The target is a plastid lipid-associated protein/fibrillin conserved domain-containing protein from an unclassified Synechococcus, possibly a single domain of it.

Target sequence: MTITTLDQLSHKEVLAMEKGARKNGTGISPSMLIGRWCPRKLWTAGQDQANALQSFVLNLLGAELLIENSSAPMAEPLQLSNAVRIGPLILRFRGPGWFSGRRPLLQFRFDELELRLGPWLLFKLQLPKPEPRRTPFFAVIGVNPRGWLLARGRGGGLALWQCQNA

The binder is a 76-residue minibinder, starting from: MNIEYLVVSVLLDIEKDGKIYKLQAFIDFDKSEEGGYDVYVQVKDGKEVYFVDFLSDKEDYEEIMKEVVEEIKKVI

The target's site combines a strand surface around Leu105, Gln107 and Phe137, helical residues including Leu15, Arg22 and Gln54, and loops bearing Arg103, Arg133 and Arg154. The binder faces it with four strands and adjoining loops. All structures are models, and the binding effects estimated from them have not been tested experimentally. Each step mutates the incumbent, the best design so far, and is compared with it.

## Step 1: Asp28, Tyr40 and Phe51

Together, Asp28 to Ser, Tyr40 to Trp and Phe51 to Tyr are predicted to impair binding. In the starting design, Asp28 forms a salt bridge with target Arg154, Tyr40 rests on Leu105 and Phe137, and Phe51 touches Ser100 and Gln107. The variant cannot be placed reliably, so lost charge pairing and crowding by larger rings are only possible explanations.

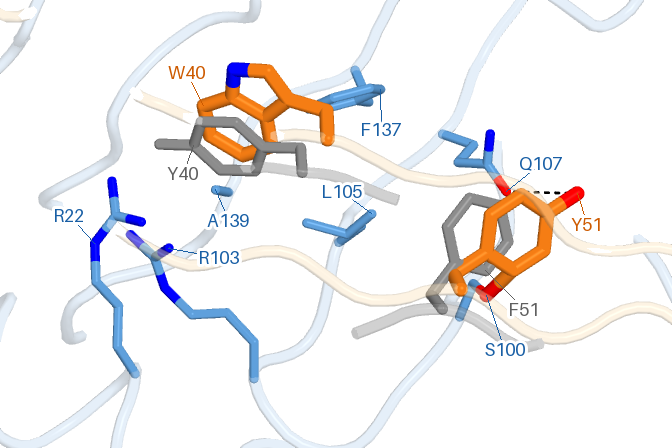
Phe51 to Tyr and Tyr40 to Trp near target Leu105, Gln107 and Phe137, with old side chains gray, new ones orange and target residues blue. The close-ups each come from a single predicted structure, whose polar contacts are dashed; the discussion ignores those that don't recur across predictions.

## Step 2: Phe51

Phe51 to Trp leaves predicted binding essentially unchanged. The larger ring, on the fourth strand, extends to target Leu105 and Phe137 and hydrogen-bonds to Gln107, while binder Gln42 picks up Pro132. These added contacts bring no clear benefit, and Phe stays.

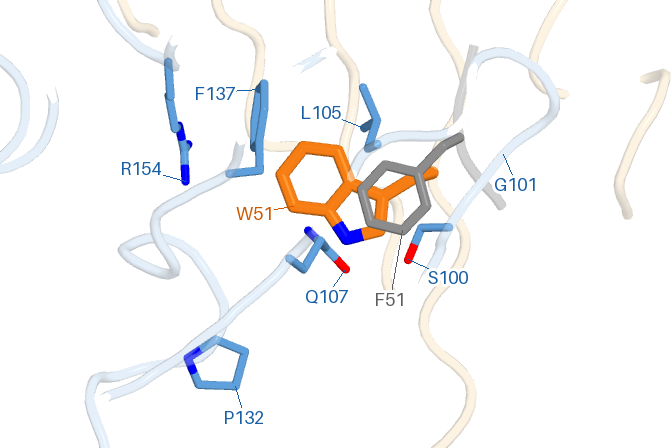
Phe51 to Trp beside target Ser100, Leu105, Gln107 and Phe137.

## Step 3: Phe51

With Phe51 to Tyr alone, predicted binding is about the same. Tyr keeps the packing against target Ser100 and Gln107 and adds a hydrogen bond to the latter, which may merely replace one to water. Phe is retained. Suspicion for step 1 shifts toward the other two mutations or the combination.

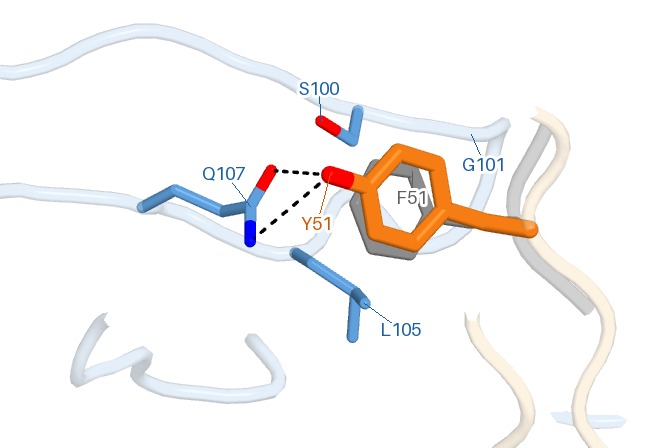
Phe51 to Tyr beside target Ser100 and Gln107.

## Step 4: Tyr5

Tyr5 to Phe is predicted to improve binding greatly. This first-strand ring still lies against target Gln54 and Gly155 and now meets Asn51. Elsewhere, binder Val7 gains packing with Arg133, Tyr40 reaches Ala139 and Glu33 pairs with Arg152, though Phe51 leaves Gln107. Removing the hydroxyl plausibly spares a polar group an unfavorable burial and lets the sheet settle. This variant becomes the incumbent.

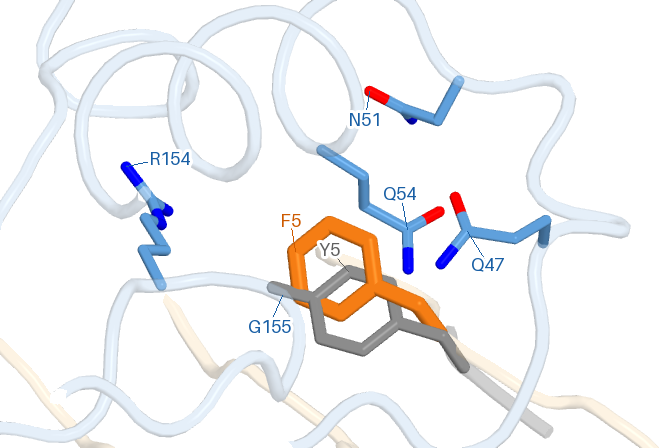
Tyr5 to Phe among target Asn51, Gln54 and Gly155.

## Step 5: Phe26, Asp30 and Leu55

Predicted binding is improved by the combination of Phe26 to Met, Asp30 to Glu and Leu55 to Gln. On the second strand, Met26 takes over the ring's packing against target Pro132 and Arg133, and Glu30 hydrogen-bonds to the backbone of Gly155 where Asp30 used Gly156. Gln55 touches Arg22 as Leu did. These similar contacts do little to explain the gain, and no single mutation can be credited. All three are carried forward.

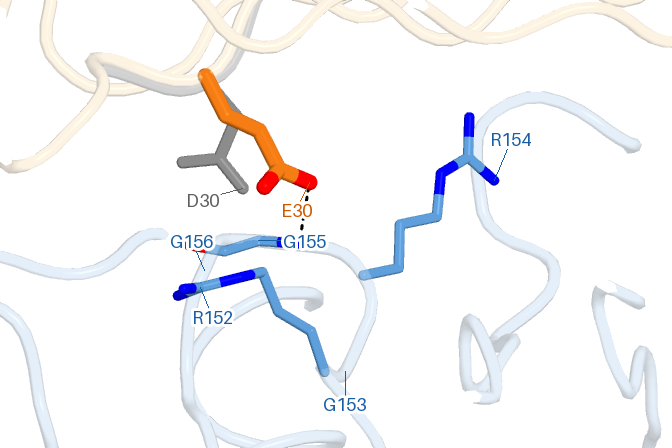
Asp30 to Glu beside target Arg154, Gly155 and Gly156.

## Step 6: Phe5

Phe5 to Asn reduces predicted binding. In the incumbent, the ring spans target Leu53, Gln54 and Gly155. Asn hydrogen-bonds to Gln54 but gives up the other two, and binder Val7 loses its backbone hydrogen bond to Arg133. A small amide seems a poor substitute for a broad nonpolar face, so Phe remains.

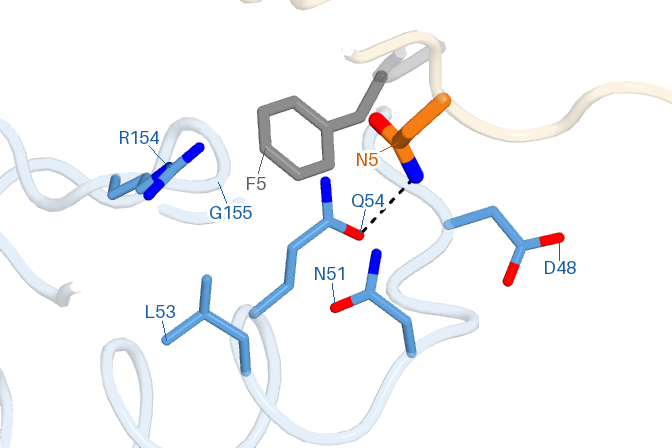
Phe5 to Asn near target Leu53, Gln54 and Gly155.

## Step 7: Val7

Val7 to Ala is predicted to impair binding. Val lies against target Arg133 and hydrogen-bonds to it through the backbone, whereas Ala only grazes Arg154. Binder Phe5 also slips off Leu53, suggesting that the branched side chain helps seat the whole first strand. Val is kept.

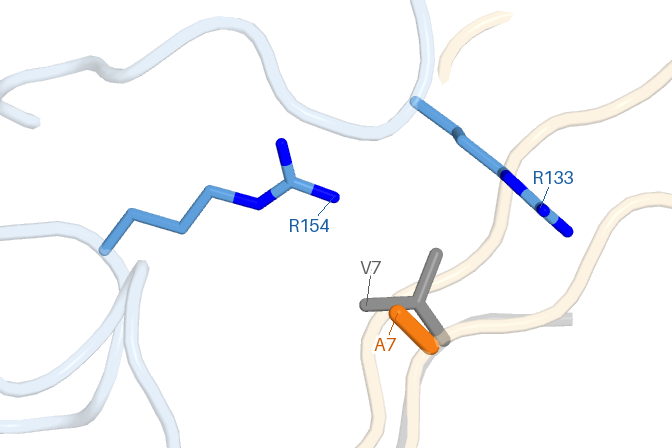
Val7 to Ala near target Arg133 and Arg154.

## Step 8: Met26, Asp28 and Glu34

With Met26 to Ala, Asp28 to Glu and Glu34 to Lys, predicted binding is sharply reduced. No dependable binding arrangement emerges, so the explanation rests on the incumbent's contacts. Ala removes most of the side chain covering target Pro132 and Arg133, Glu lengthens the acid paired with Arg154, and Lys puts a positive charge where Glu34 paired with Lys19. Any could contribute, and none is adopted.

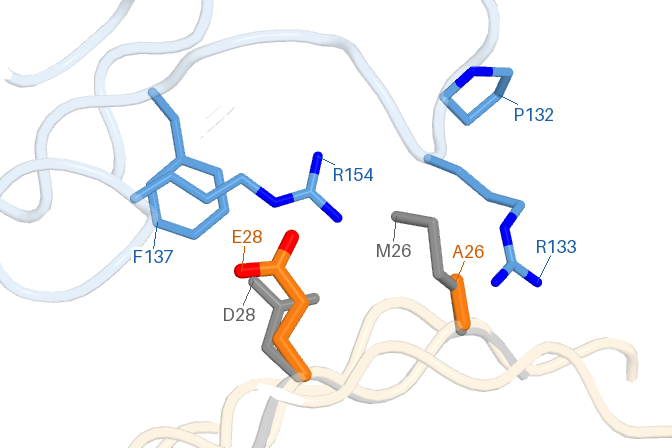
Asp28 to Glu and Met26 to Ala near target Pro132, Arg133 and Arg154, with the variant superimposed on the earlier design's pose.

## Step 9: Phe5, Asp28 and Phe54

Phe5 to Gln, Asp28 to Asn and Phe54 to Gln jointly lower predicted binding. Binder Gln5 hydrogen-bonds to target Asn51 and Gln54 but abandons Leu53 and Gly155. Neutral Asn28 cannot keep the salt bridge to Arg154, while binder position 54 only brushes Arg22 either way. The first two mutations are the likelier causes, and the incumbent stands.

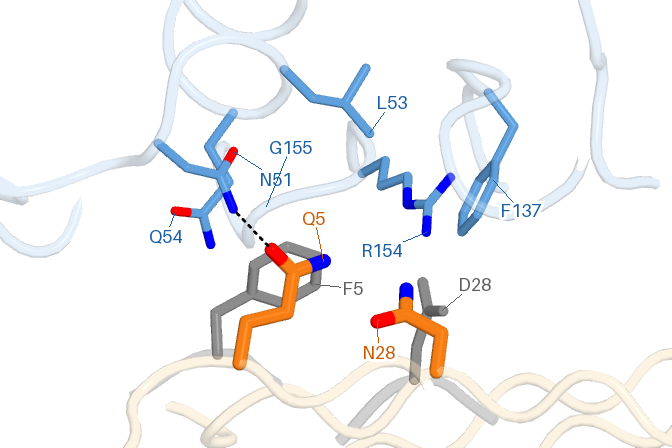
Phe5 to Gln and Asp28 to Asn near target Asn51, Gln54 and Arg154.

## Step 10: Phe5, Glu33 and Glu34

Combining Phe5 to Tyr, Glu33 to Arg and Glu34 to Tyr is predicted to impair binding severely. The restored Tyr5 misses target Leu53. In the binder's loop, Arg33 forfeits the hydrogen bond to His11 and the salt bridge to Arg152, and Tyr34 exchanges Leu15 and Lys19 for packing on His11. Reversing step 4 could account for much of the loss, so the cost of removing the acids is uncertain. The variant is set aside.

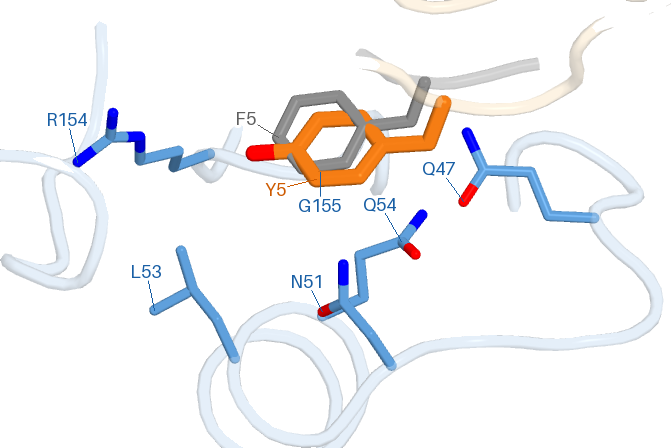
Phe5 to Tyr near target Asn51, Leu53, Gln54 and Gly155.

## Step 11: Asp53

Asp53 to Glu makes little difference to predicted binding. This fourth-strand Asp forms salt bridges with target Arg22 and Arg103. Glu touches both but pairs only with Arg103. The flexible arginines apparently accommodate either acid, and Asp stays.

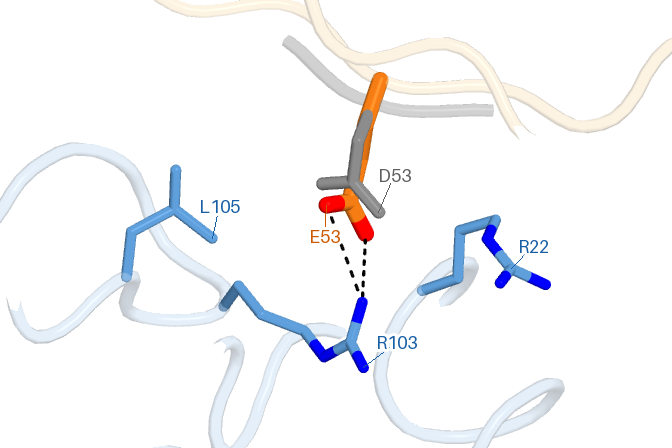
Asp53 to Glu near target Arg22 and Arg103.

## Step 12: Ser9

After Ser9 to Gly, predicted binding is essentially unchanged. The first-strand hydrogen bond to target Arg133 disappears and Gly makes no lasting contact, suggesting that this bond contributes little. The incumbent keeps Ser.

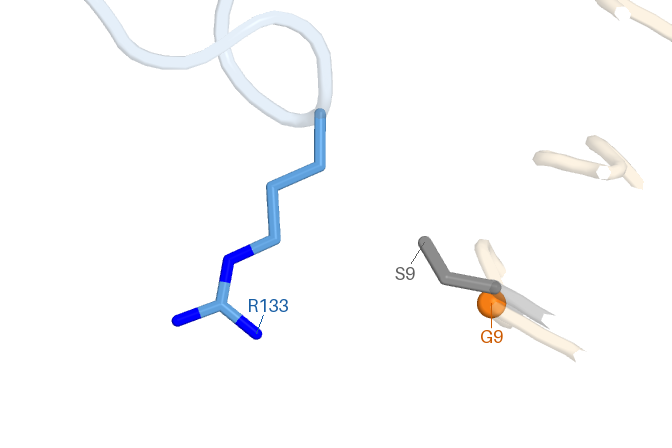
Ser9 to Gly near target Arg133.

## Step 13: Met26, Glu34 and Asp53

Predicted binding is reduced by Met26 to Ser, Glu34 to Asp and Asp53 to Glu together. Ser26 loses target Pro132 and scarcely reaches Arg133, while Asp34 falls short of Leu15 and Lys19. The hydrogen bonds from binder Val7 to Arg133 and Glu30 to Gly155 also go. Glu53 pairs with both arginines and was tolerated alone, which points toward the two shortened side chains. None is retained.

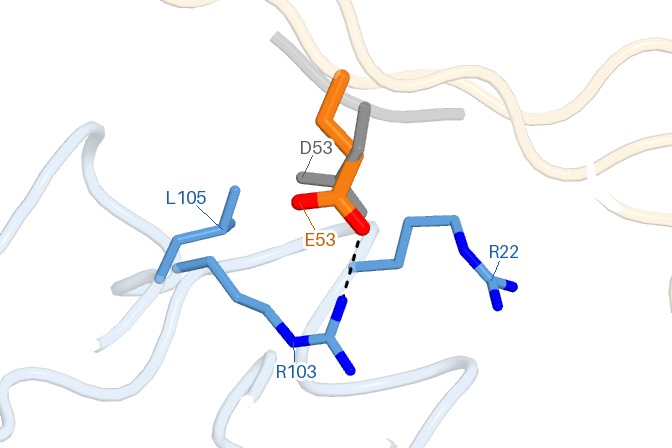
Asp53 to Glu with target Arg22, Arg103 and Leu105.

## Step 14: Val7

Val7 to Lys is predicted to impair binding markedly. Lys still touches target Arg133 but loses the backbone hydrogen bond and brings a positive charge close to Arg154. Binder Phe5 loses Leu53 and Gly155 as well. Repulsion probably compounds the poorer seating seen with Ala, and Val remains.

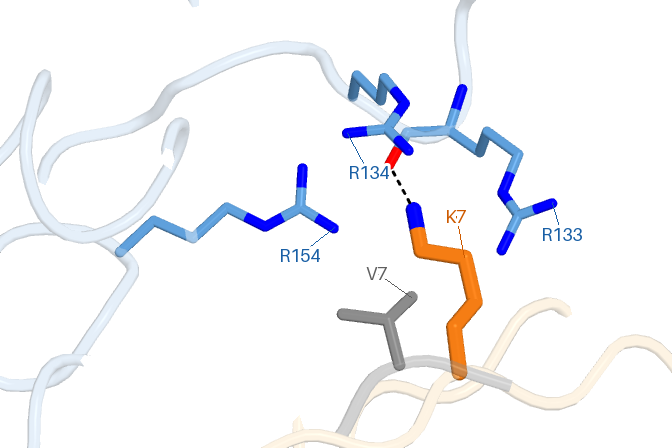
Val7 to Lys near target Arg133 and Arg154.

## Step 15: Phe54

Phe54 to Leu has no appreciable effect on predicted binding. Both side chains merely skim target Arg22, so this fourth-strand position appears peripheral. The incumbent is unchanged.

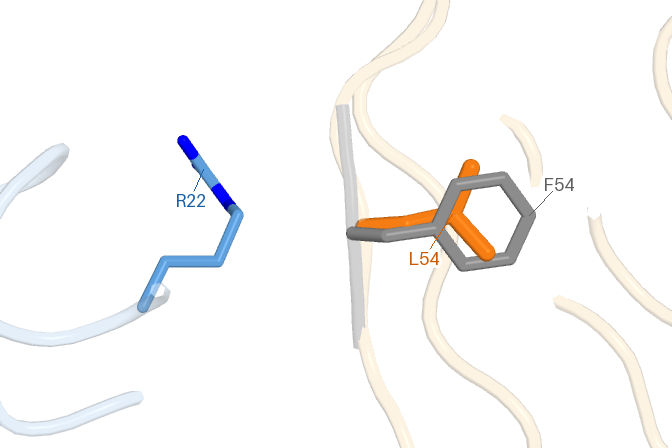
Phe54 to Leu near target Arg22.

## Step 16: Gln42

Gln42 to Ile is predicted to improve binding. On the third strand, Gln hardly reaches target Gln107, whereas Ile settles against Leu105. Binder Asp28 gains packing with Phe137 and Arg154, and Asp38 moves clear of the like-charged Glu18, although Tyr40 loses Ala139. A branched nonpolar side chain plausibly suits both its own strand and the leucine opposite. The mutation is kept.

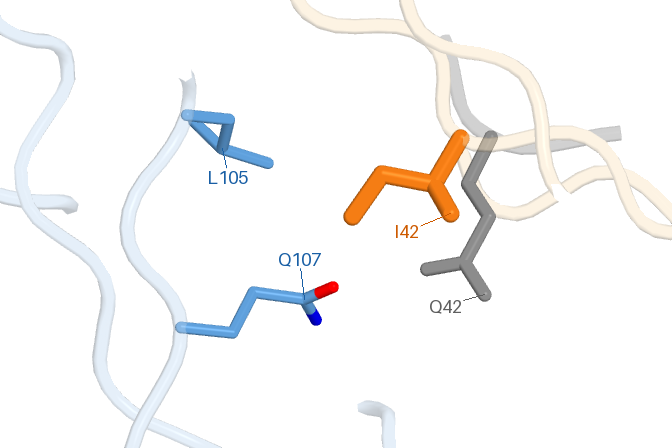
Gln42 to Ile beside target Leu105 and Gln107.

## The resulting design

The best design overall carries Tyr5 to Phe, Phe26 to Met, Asp30 to Glu, Gln42 to Ile and Leu55 to Gln. Its interface is modeled with confidence, and predicted binding is greatly improved over the start.

Final sequence: MNIEFLVVSVLLDIEKDGKIYKLQAMIDFEKSEEGGYDVYVIVKDGKEVYFVDFQSDKEDYEEIMKEVVEEIKKVI

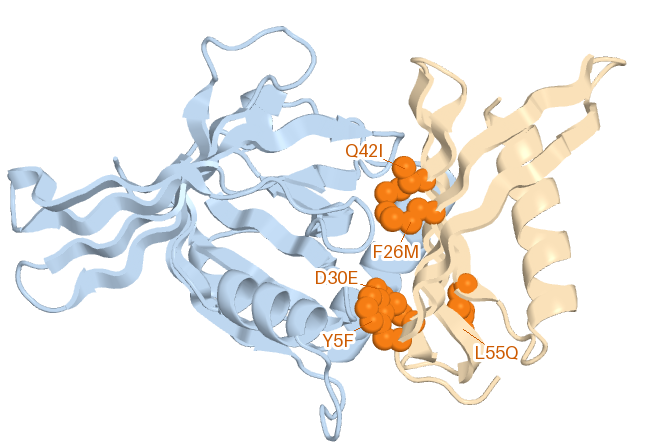
The final complex, with the target pale blue, the binder pale orange and side chains that differ from the start as orange spheres.

## What the target favors

The predictions favor nonpolar packing surrounded by acids. The clearest preferences are Phe at binder position 5, against target Asn51, Leu53, Gln54 and Gly155; Val at 7, against Arg133; and Ile at 42, against Leu105. Met26 covers Pro132 and Arg133, Tyr40 meets Phe137, and position 51 accepts Phe, Tyr or Trp.

Among the binder's acids, Asp28 pairs with target Arg154, Glu33 with Arg152, Glu34 with Lys19, Asp38 with Arg22, and Asp53 with Arg22 and Arg103, while Glu30 binds the Gly155 and Gly156 backbone. Their individual importance is less certain, since only position 53 was varied alone, and it tolerates Glu. Positions 9 and 54 also show some latitude.

The models argue against a hydroxyl or amide at position 5 and against shrinking Val7 or making it positive. Combined mutations also caution against shortening Met26 or Glu34 and against neutralizing or reversing the acids at 28, 33 and 34. An extra hydrogen bond alone is no reason to expect tighter binding here.